# A minibinder against a plasmid pRiA4b Orf3-like domain-containing protein

The target was a plasmid pRiA4b Orf3-like domain-containing protein from Flavobacteriales.

Target sequence: MTNKIILRAILNCKDNVFRDISIAESENLEELHAQICRAYNLEIGQMASFYQTNKEWVQLDEIPLMSMDQTRSKSMNDYSCLEMLNKHGDRLIFIYDFLEMWTFMIEFIKHAKESTSKSRVVLKYGERPLEAPDPEFEGEGGDFFEKSEEEKNYDFDKDEFNNDLA

Starting binder: SLFEEFVEIIEEEGDEEWIRLIERVEEKMEEDERMAELFERLAELVAGEGKRGLYVFKNALREGLAVESVEEFEEFVEEVEEKVRRRRAR

The two are predicted to dock like this:
Amino acid sequence: MTNKIILRAILNCKDNVFRDISIAESENLEELHAQICRAYNLEIGQMASFYQTNKEWVQLDEIPLMSMDQTRSKSMNDYSCLEMLNKHGDRLIFIYDFLEMWTFMIEFIKHAKESTSKSRVVLKYGERPLEAPDPEFEGEGGDFFEKSEEEKNYDFDKDEFNNDLA
Amino acid sequence: SLFEEFVEIIEEEGDEEWIRLIERVEEKMEEDERMAELFERLAELVAGEGKRGLYVFKNALREGLAVESVEEFEEFVEEVEEKVRRRRAR
């Protein structure tokens, strides 16, 4: 029997779209990133990062696929799933693709024991849209107005930044 | 320049890892004029795109350090240009 965790990867979009993934608790976040990509039919090899977060889904410290300075910072393969996602309320944000910015809200669901060590999708709901949603999509579950003031300032900076440059 | 304006925003965030990454990028731009042109072009492409623009700019800084050649980085910048144009057209 293999100790597993069941994680929910919720796509930040207008529709209700998620996949529940069973993964051995000892697997690292690089493996989790691969499983999220497989669950959503996204190609492996694009830029991707996890972010630490809180109950308000504020984007905090980054955990990139590859650290540019391994002596100073950690990357996905330095963290186990268990140490990041082991109890109710544990969360991560996952952002995929250097430009499209596919954003996923990751939640711990439960512990499980399974006869296989292989990761698998255990529940699928909704279809991934063809194109990544705009960062300002409207929705109570993905309300960007609940982001930190720093993140909101970037939205205002977009308009102010463009005008300042002209 | 637009590149310098993006860098200022990132440096104000206070993340030491990003500050050191920017220093490495600036060294590469000083050593290779074509790399400098490509980073400046990238900043122009994503200026005015709000949070997405900053996100893409940060990814480009990492990509520019990771590429094995200037030609690889040029291909990346061309992909950004194509995708930005396609998104603006929708």

The structures were computed, so every effect on binding described here is a prediction, not a measurement.

## Helices 4 and 5 at the target's F98 and L99

The first variant combined N59→Y with K83→R, and the modelled interaction got much stronger. On helix 4, Y59 gave up the asparagine's hydrogen bond to the backbone of target F98, but kept the packing against M47 and F98 and reached M66 too. On helix 5, R83 still lay against target L99, adding a hydrogen bond to Q46 and a salt bridge to D97. An aromatic ring suits methionines and arginine suits an acidic loop, so either mutation could have helped. This became the baseline.

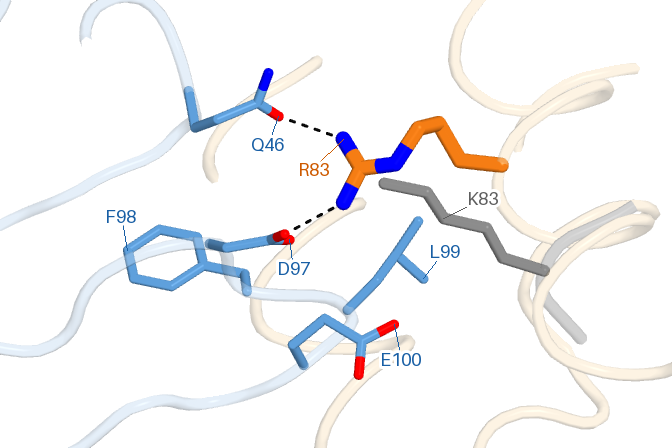
K83→R beside target Q46, D97, L99 and E100, with the old side chain gray, the new one orange and target residues blue. Each close-up shows one of several predicted models, with close polar atoms joined by dashes; a bond that most other predictions lack is treated as absent in the text.

Y55→K, on helix 4, raised predicted affinity and was carried forward. Like the tyrosine, the lysine packed against target F98 and M101 and hydrogen-bonded to Q59, but it also bonded to target Y51. Its flexible stem probably preserved the nonpolar contact while bringing the amine to both polar partners.

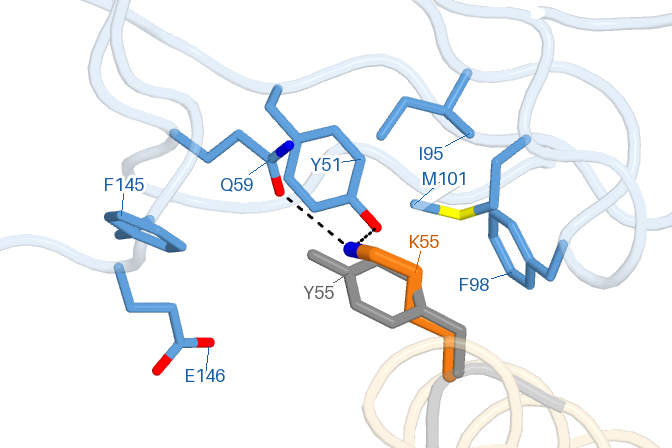
Y55→K among target Y51, Q59, F98 and M101.

With L65→H, further along that helix, the modelled interface was essentially unchanged, and the leucine stayed. It had no consistent target contact, and the histidine only grazed target M68.

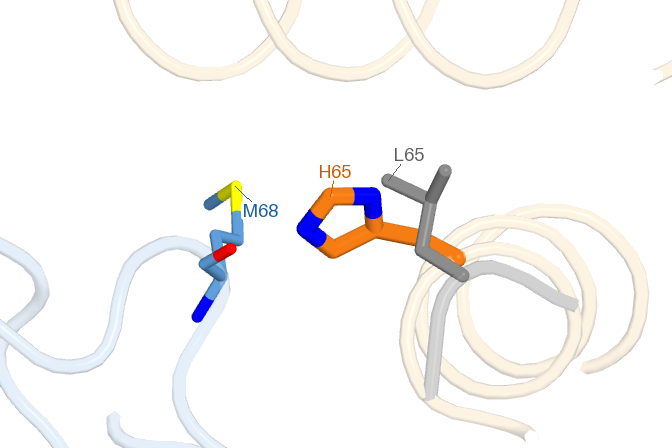
L65→H near target M68, with the old binder superposed on the new pose.

## Along helix 4 and the loop before it

The charge reversal K51→E strengthened the modelled interaction and joined the baseline. The lysine had no stable partner by this stage, whereas the glutamate packed against target M101. It also came near target E138, a like charge, so simple electrostatics did not explain the gain. The new packing or the accompanying shift in pose may have outweighed that repulsion.

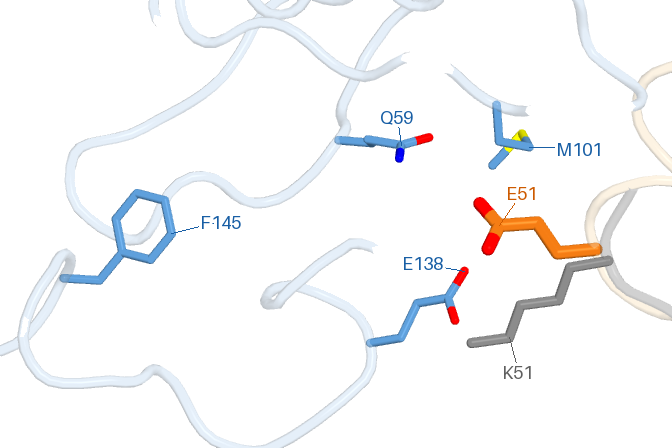
K51→E with target Q59, M101, E138 and F145.

Next came L54→F with E63→L, and the modelled interface improved. Neither original helix 4 residue had held a steady contact. Now F54 packed against target Y154 and L63 against M66, which the binder's Y59 and R62 also touched in the shifted pose. Ring against ring and leucine against methionine are both plausible ways to bury nonpolar surface, though their contributions could not be separated. Both mutations were kept.

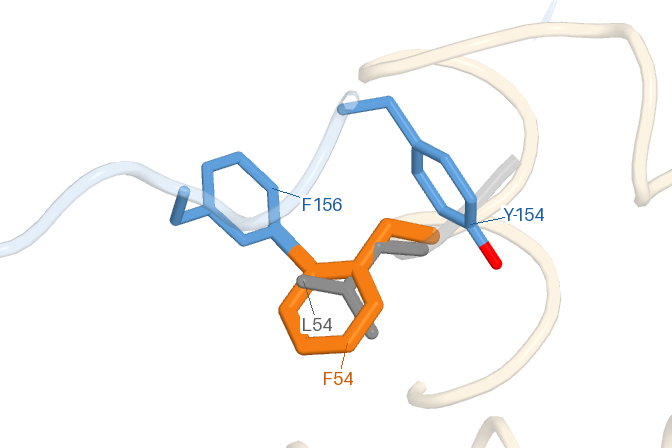
L54→F beside target Y154 and F156, with the old binder overlaid on the new pose.

G48→D, in the loop before helix 4, left predicted affinity about where it was and was not adopted. Neither glycine nor aspartate engaged the target reliably.

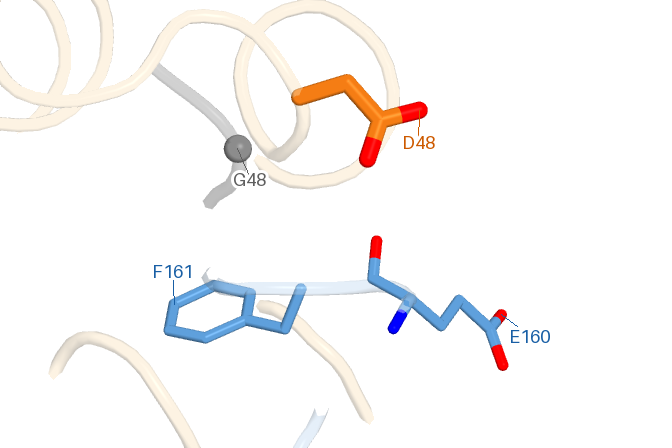
G48→D with target E160 and F161.

## Around the edges, and at positions 55 and 87

Pairing E5→R with W18→Y made no appreciable difference to the modelled interaction, so the baseline stood. On helix 1, R5 reached target F161 where the glutamate had touched nothing. On helix 2, Y18 exchanged the tryptophan's packing on target M68 for a hydrogen bond to E62. These changes may have cancelled, or each may have mattered little.

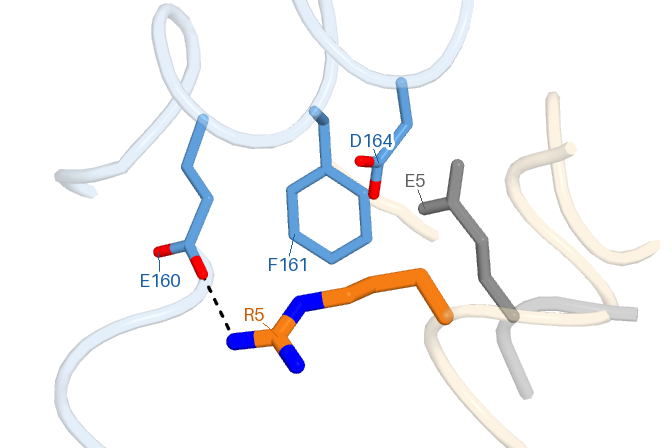
E5→R near target E160, F161 and D164.

When K55→W was combined with R87→I, the modelled interface deteriorated sharply, and the variant was dropped. Tryptophan packed broadly against target Y51, Q59, I95, F98 and M101, but lost the lysine's hydrogen bonds. On helix 5, isoleucine kept contact with target L99 but lacked the arginine's hydrogen bond to that backbone and its salt bridge to E100. The binder's R52 also lost its bond to the E100 backbone. Extra packing apparently could not replace these polar links, though neither mutation could be blamed alone.

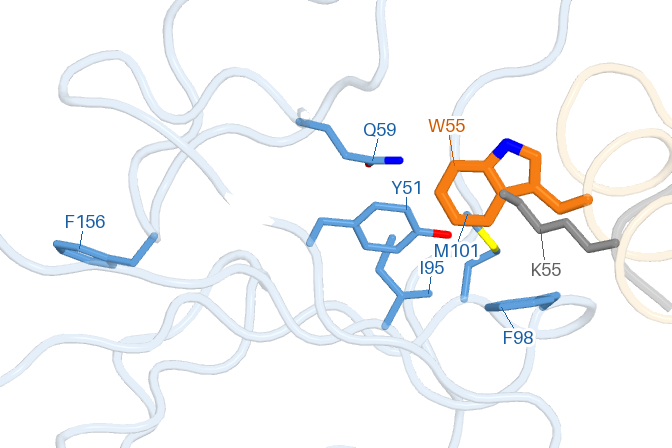
K55→W among target Y51, Q59, I95, F98 and M101.

I9→T and E13→A, both on helix 1, left the modelled interaction much the same and were not retained. Threonine lost the isoleucine's marginal contact with target Y154, while position 13 had no regular partner before or after.

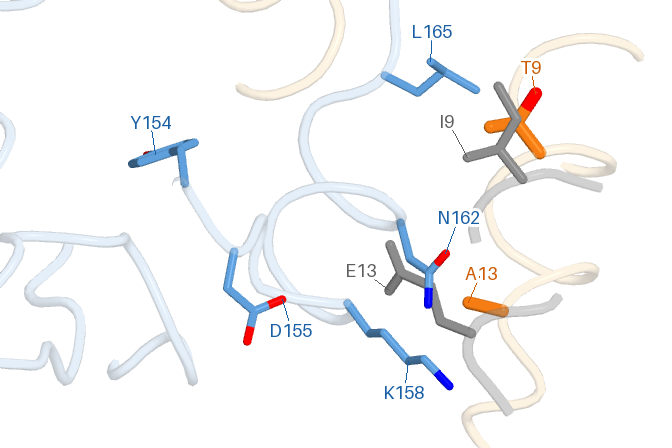
I9→T and E13→A with target Y154, D155, K158, N162 and L165.

Predicted affinity held level with E49→L, in the loop before helix 4, and the baseline was unchanged. The glutamate had made no lasting contact. The leucine merely brushed target L99, while the binder's R87 stopped packing against that residue.

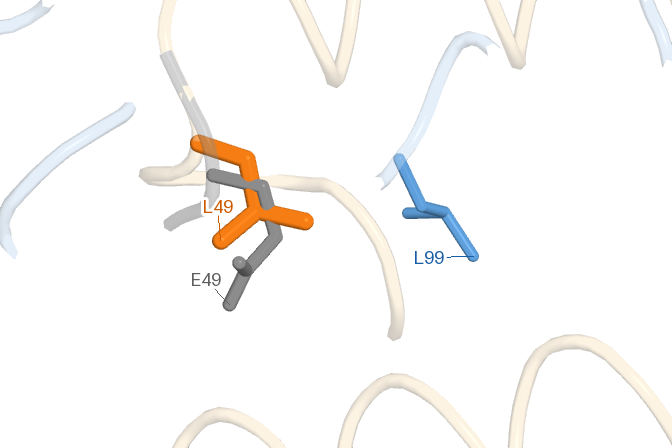
E49→L near target L99, with the old binder superposed on the new pose.

E12→A was likewise neutral for the modelled interface and was set aside. Neither side chain at this helix 1 position had a steady contact with the target.

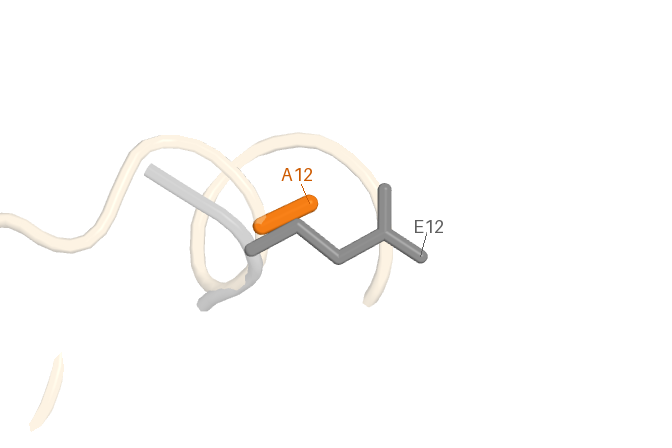
E12→A, with no target residue near enough to be drawn.

## Helix 5 and the target's acidic loop

The variant carrying E79→R and R87→F had lower predicted affinity and was discarded. The glutamate had only skimmed target Q46, and R79 found no partner. F87 made glancing contact with target L99 and E100, without the arginine's hydrogen bond or salt bridge. That loss seemed the likelier cause, since a phenyl ring offers nothing to a carboxylate.

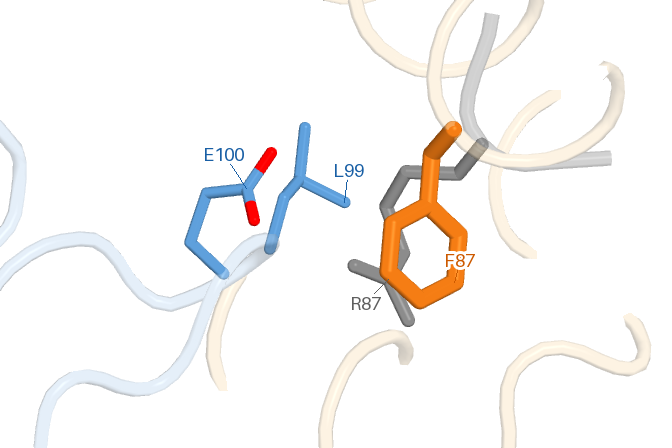
R87→F beside target L99 and E100.

A47→V together with R87→P weakened the modelled interaction, and neither was kept. On helix 3, valine packed on target F161, where alanine had just grazed Y154. Proline lost all of the arginine's contacts and may also have strained helix 5, while binder R52 again lost its bond to the target's E100 backbone. Every replacement of R87 had now accompanied a predicted loss, although always alongside another mutation.

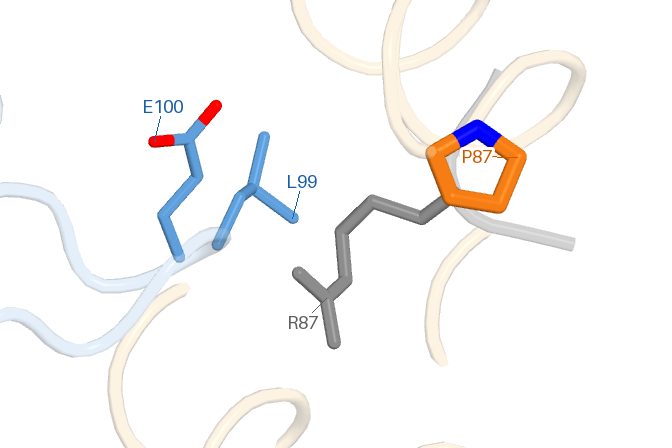
R87→P with target L99 and E100.

## The methionine patch and the polar contacts of helices 4 and 5

With W18→F and A47→Y, predicted affinity scarcely moved, and the baseline remained. F18 lost the tryptophan's packing on target M68 and only brushed E62, while Y47 lost the alanine's faint contact with Y154. As with W18→Y, the tryptophan's contact appeared dispensable.

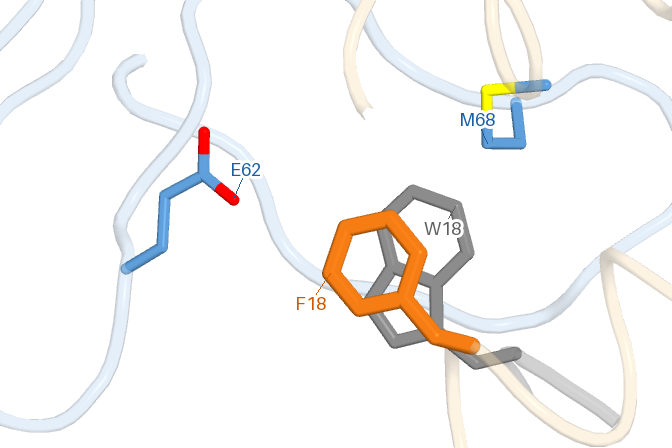
W18→F near target E62 and M68.

E51→F with R83→H made the modelled interaction much weaker and was rejected. In the current baseline, E51 hydrogen-bonded to target Q59 and packed on M101 and F145; phenylalanine kept only M101. Histidine still lay against target L99 and hydrogen-bonded to E100, but lost the arginine's bond to Q46 and its salt bridges to D97 and E100. Being shorter and mostly uncharged, it probably could not span these acids, though either mutation might have driven the decline.

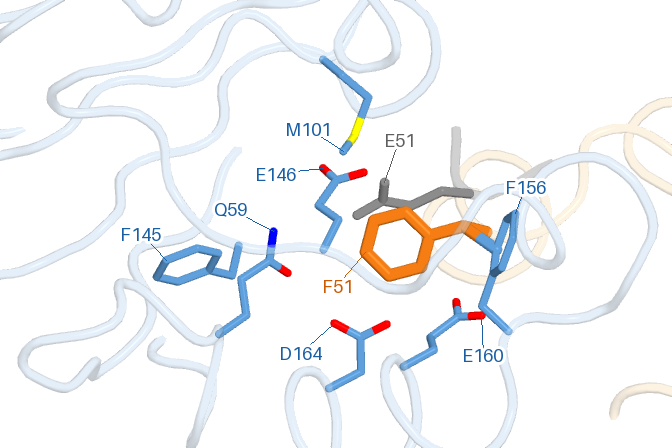
E51→F with target Q59, M101 and F145.

The modelled interface deteriorated with K55→R and K58→P, so both lysines stayed. R55 preserved the lysine's contacts and added a salt bridge to target E146, and P58 touched F144 where K58 had no steady partner. Those gains did not explain the outcome. Proline, which cannot donate a backbone hydrogen bond, may have distorted helix 4, and binder R52 did lose its bond to the target's E100 backbone. Arginine at 55 was never tested alone.

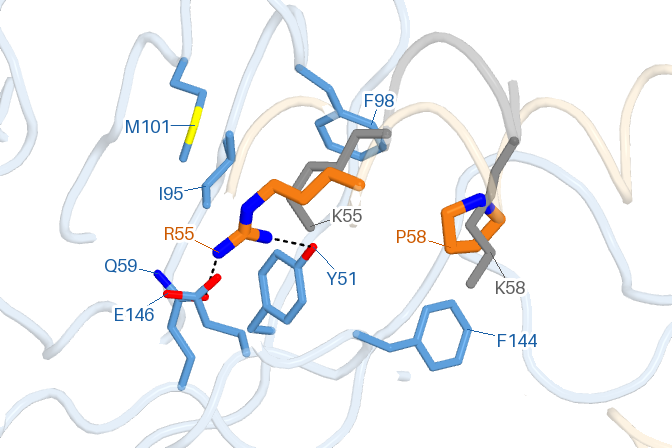
K55→R and K58→P with target Y51, Q59, F98, M101, F144 and E146.

L21→A with Y59→F gave comparable predicted affinity and did not replace the baseline. On helix 2, alanine still touched target M68, as leucine had. F59 kept the tyrosine's packing on target M47, M66 and F98 and added Q46, although binder R83 lost its hydrogen bond to Q46. The ring at 59 thus seemed to matter more than its hydroxyl.

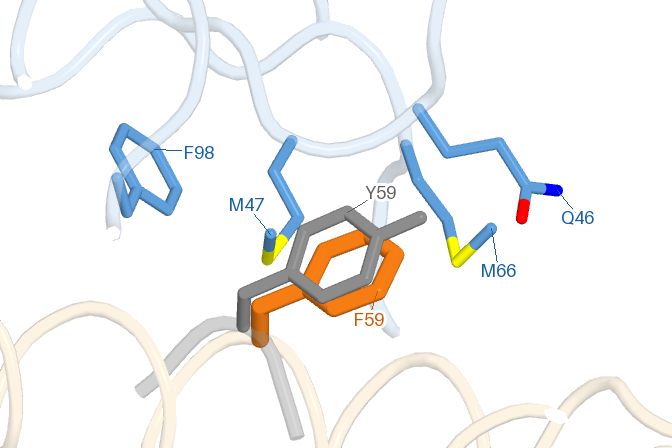
Y59→F among target Q46, M47, M66 and F98.

## What this target wants from a binder

The best design carried K51→E, L54→F, Y55→K, N59→Y, E63→L and K83→R. Its interface was modelled with confidence, and its predicted affinity was much higher than at the start.

Final binder: SLFEEFVEIIEEEGDEEWIRLIERVEEKMEEDERMAELFERLAELVAGEGERGFKVFKYALRLGLAVESVEEFEEFVEEVEERVRRRRAR

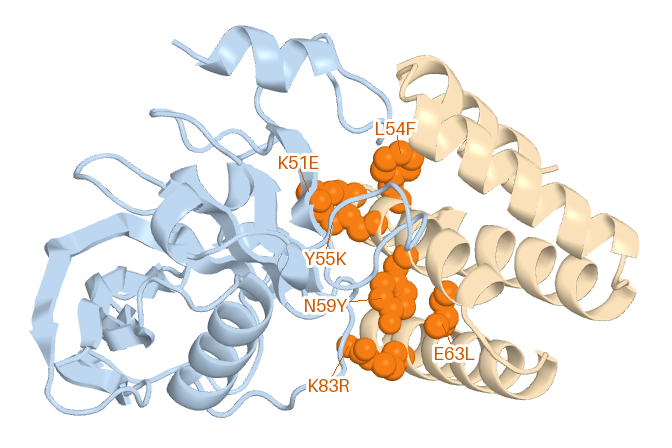
The final complex, with the target pale blue, the binder pale orange and side chains that differ from the start shown as orange spheres.

The predictions favored an interface carried by helices 4 and 5. On the nonpolar side, that meant an aromatic ring at binder position 59 against target M47, M66 and F98, supported by V56, with leucine at 63 on M66 and phenylalanine at 54 on Y154. Lysine at 55 and glutamate at 51, the gains traced to single mutations, combined packing on target M101 with hydrogen bonds to Q59, and the lysine also reached target Y51.

The models also favored arginines at binder positions 83 and 87, facing the target's acidic loop from D97 to E100. Binder R52 bonded to that loop's backbone and R62 paired with target E62, though neither was varied.

The changes to avoid, as far as paired mutations could show, were trading the polar contacts at 51, 55, 83 or 87 for rings or nonpolar side chains, and putting proline into helix 4 or 5. The mutations tried in helices 1 and 2 and the loop before helix 4 made little difference to predicted affinity.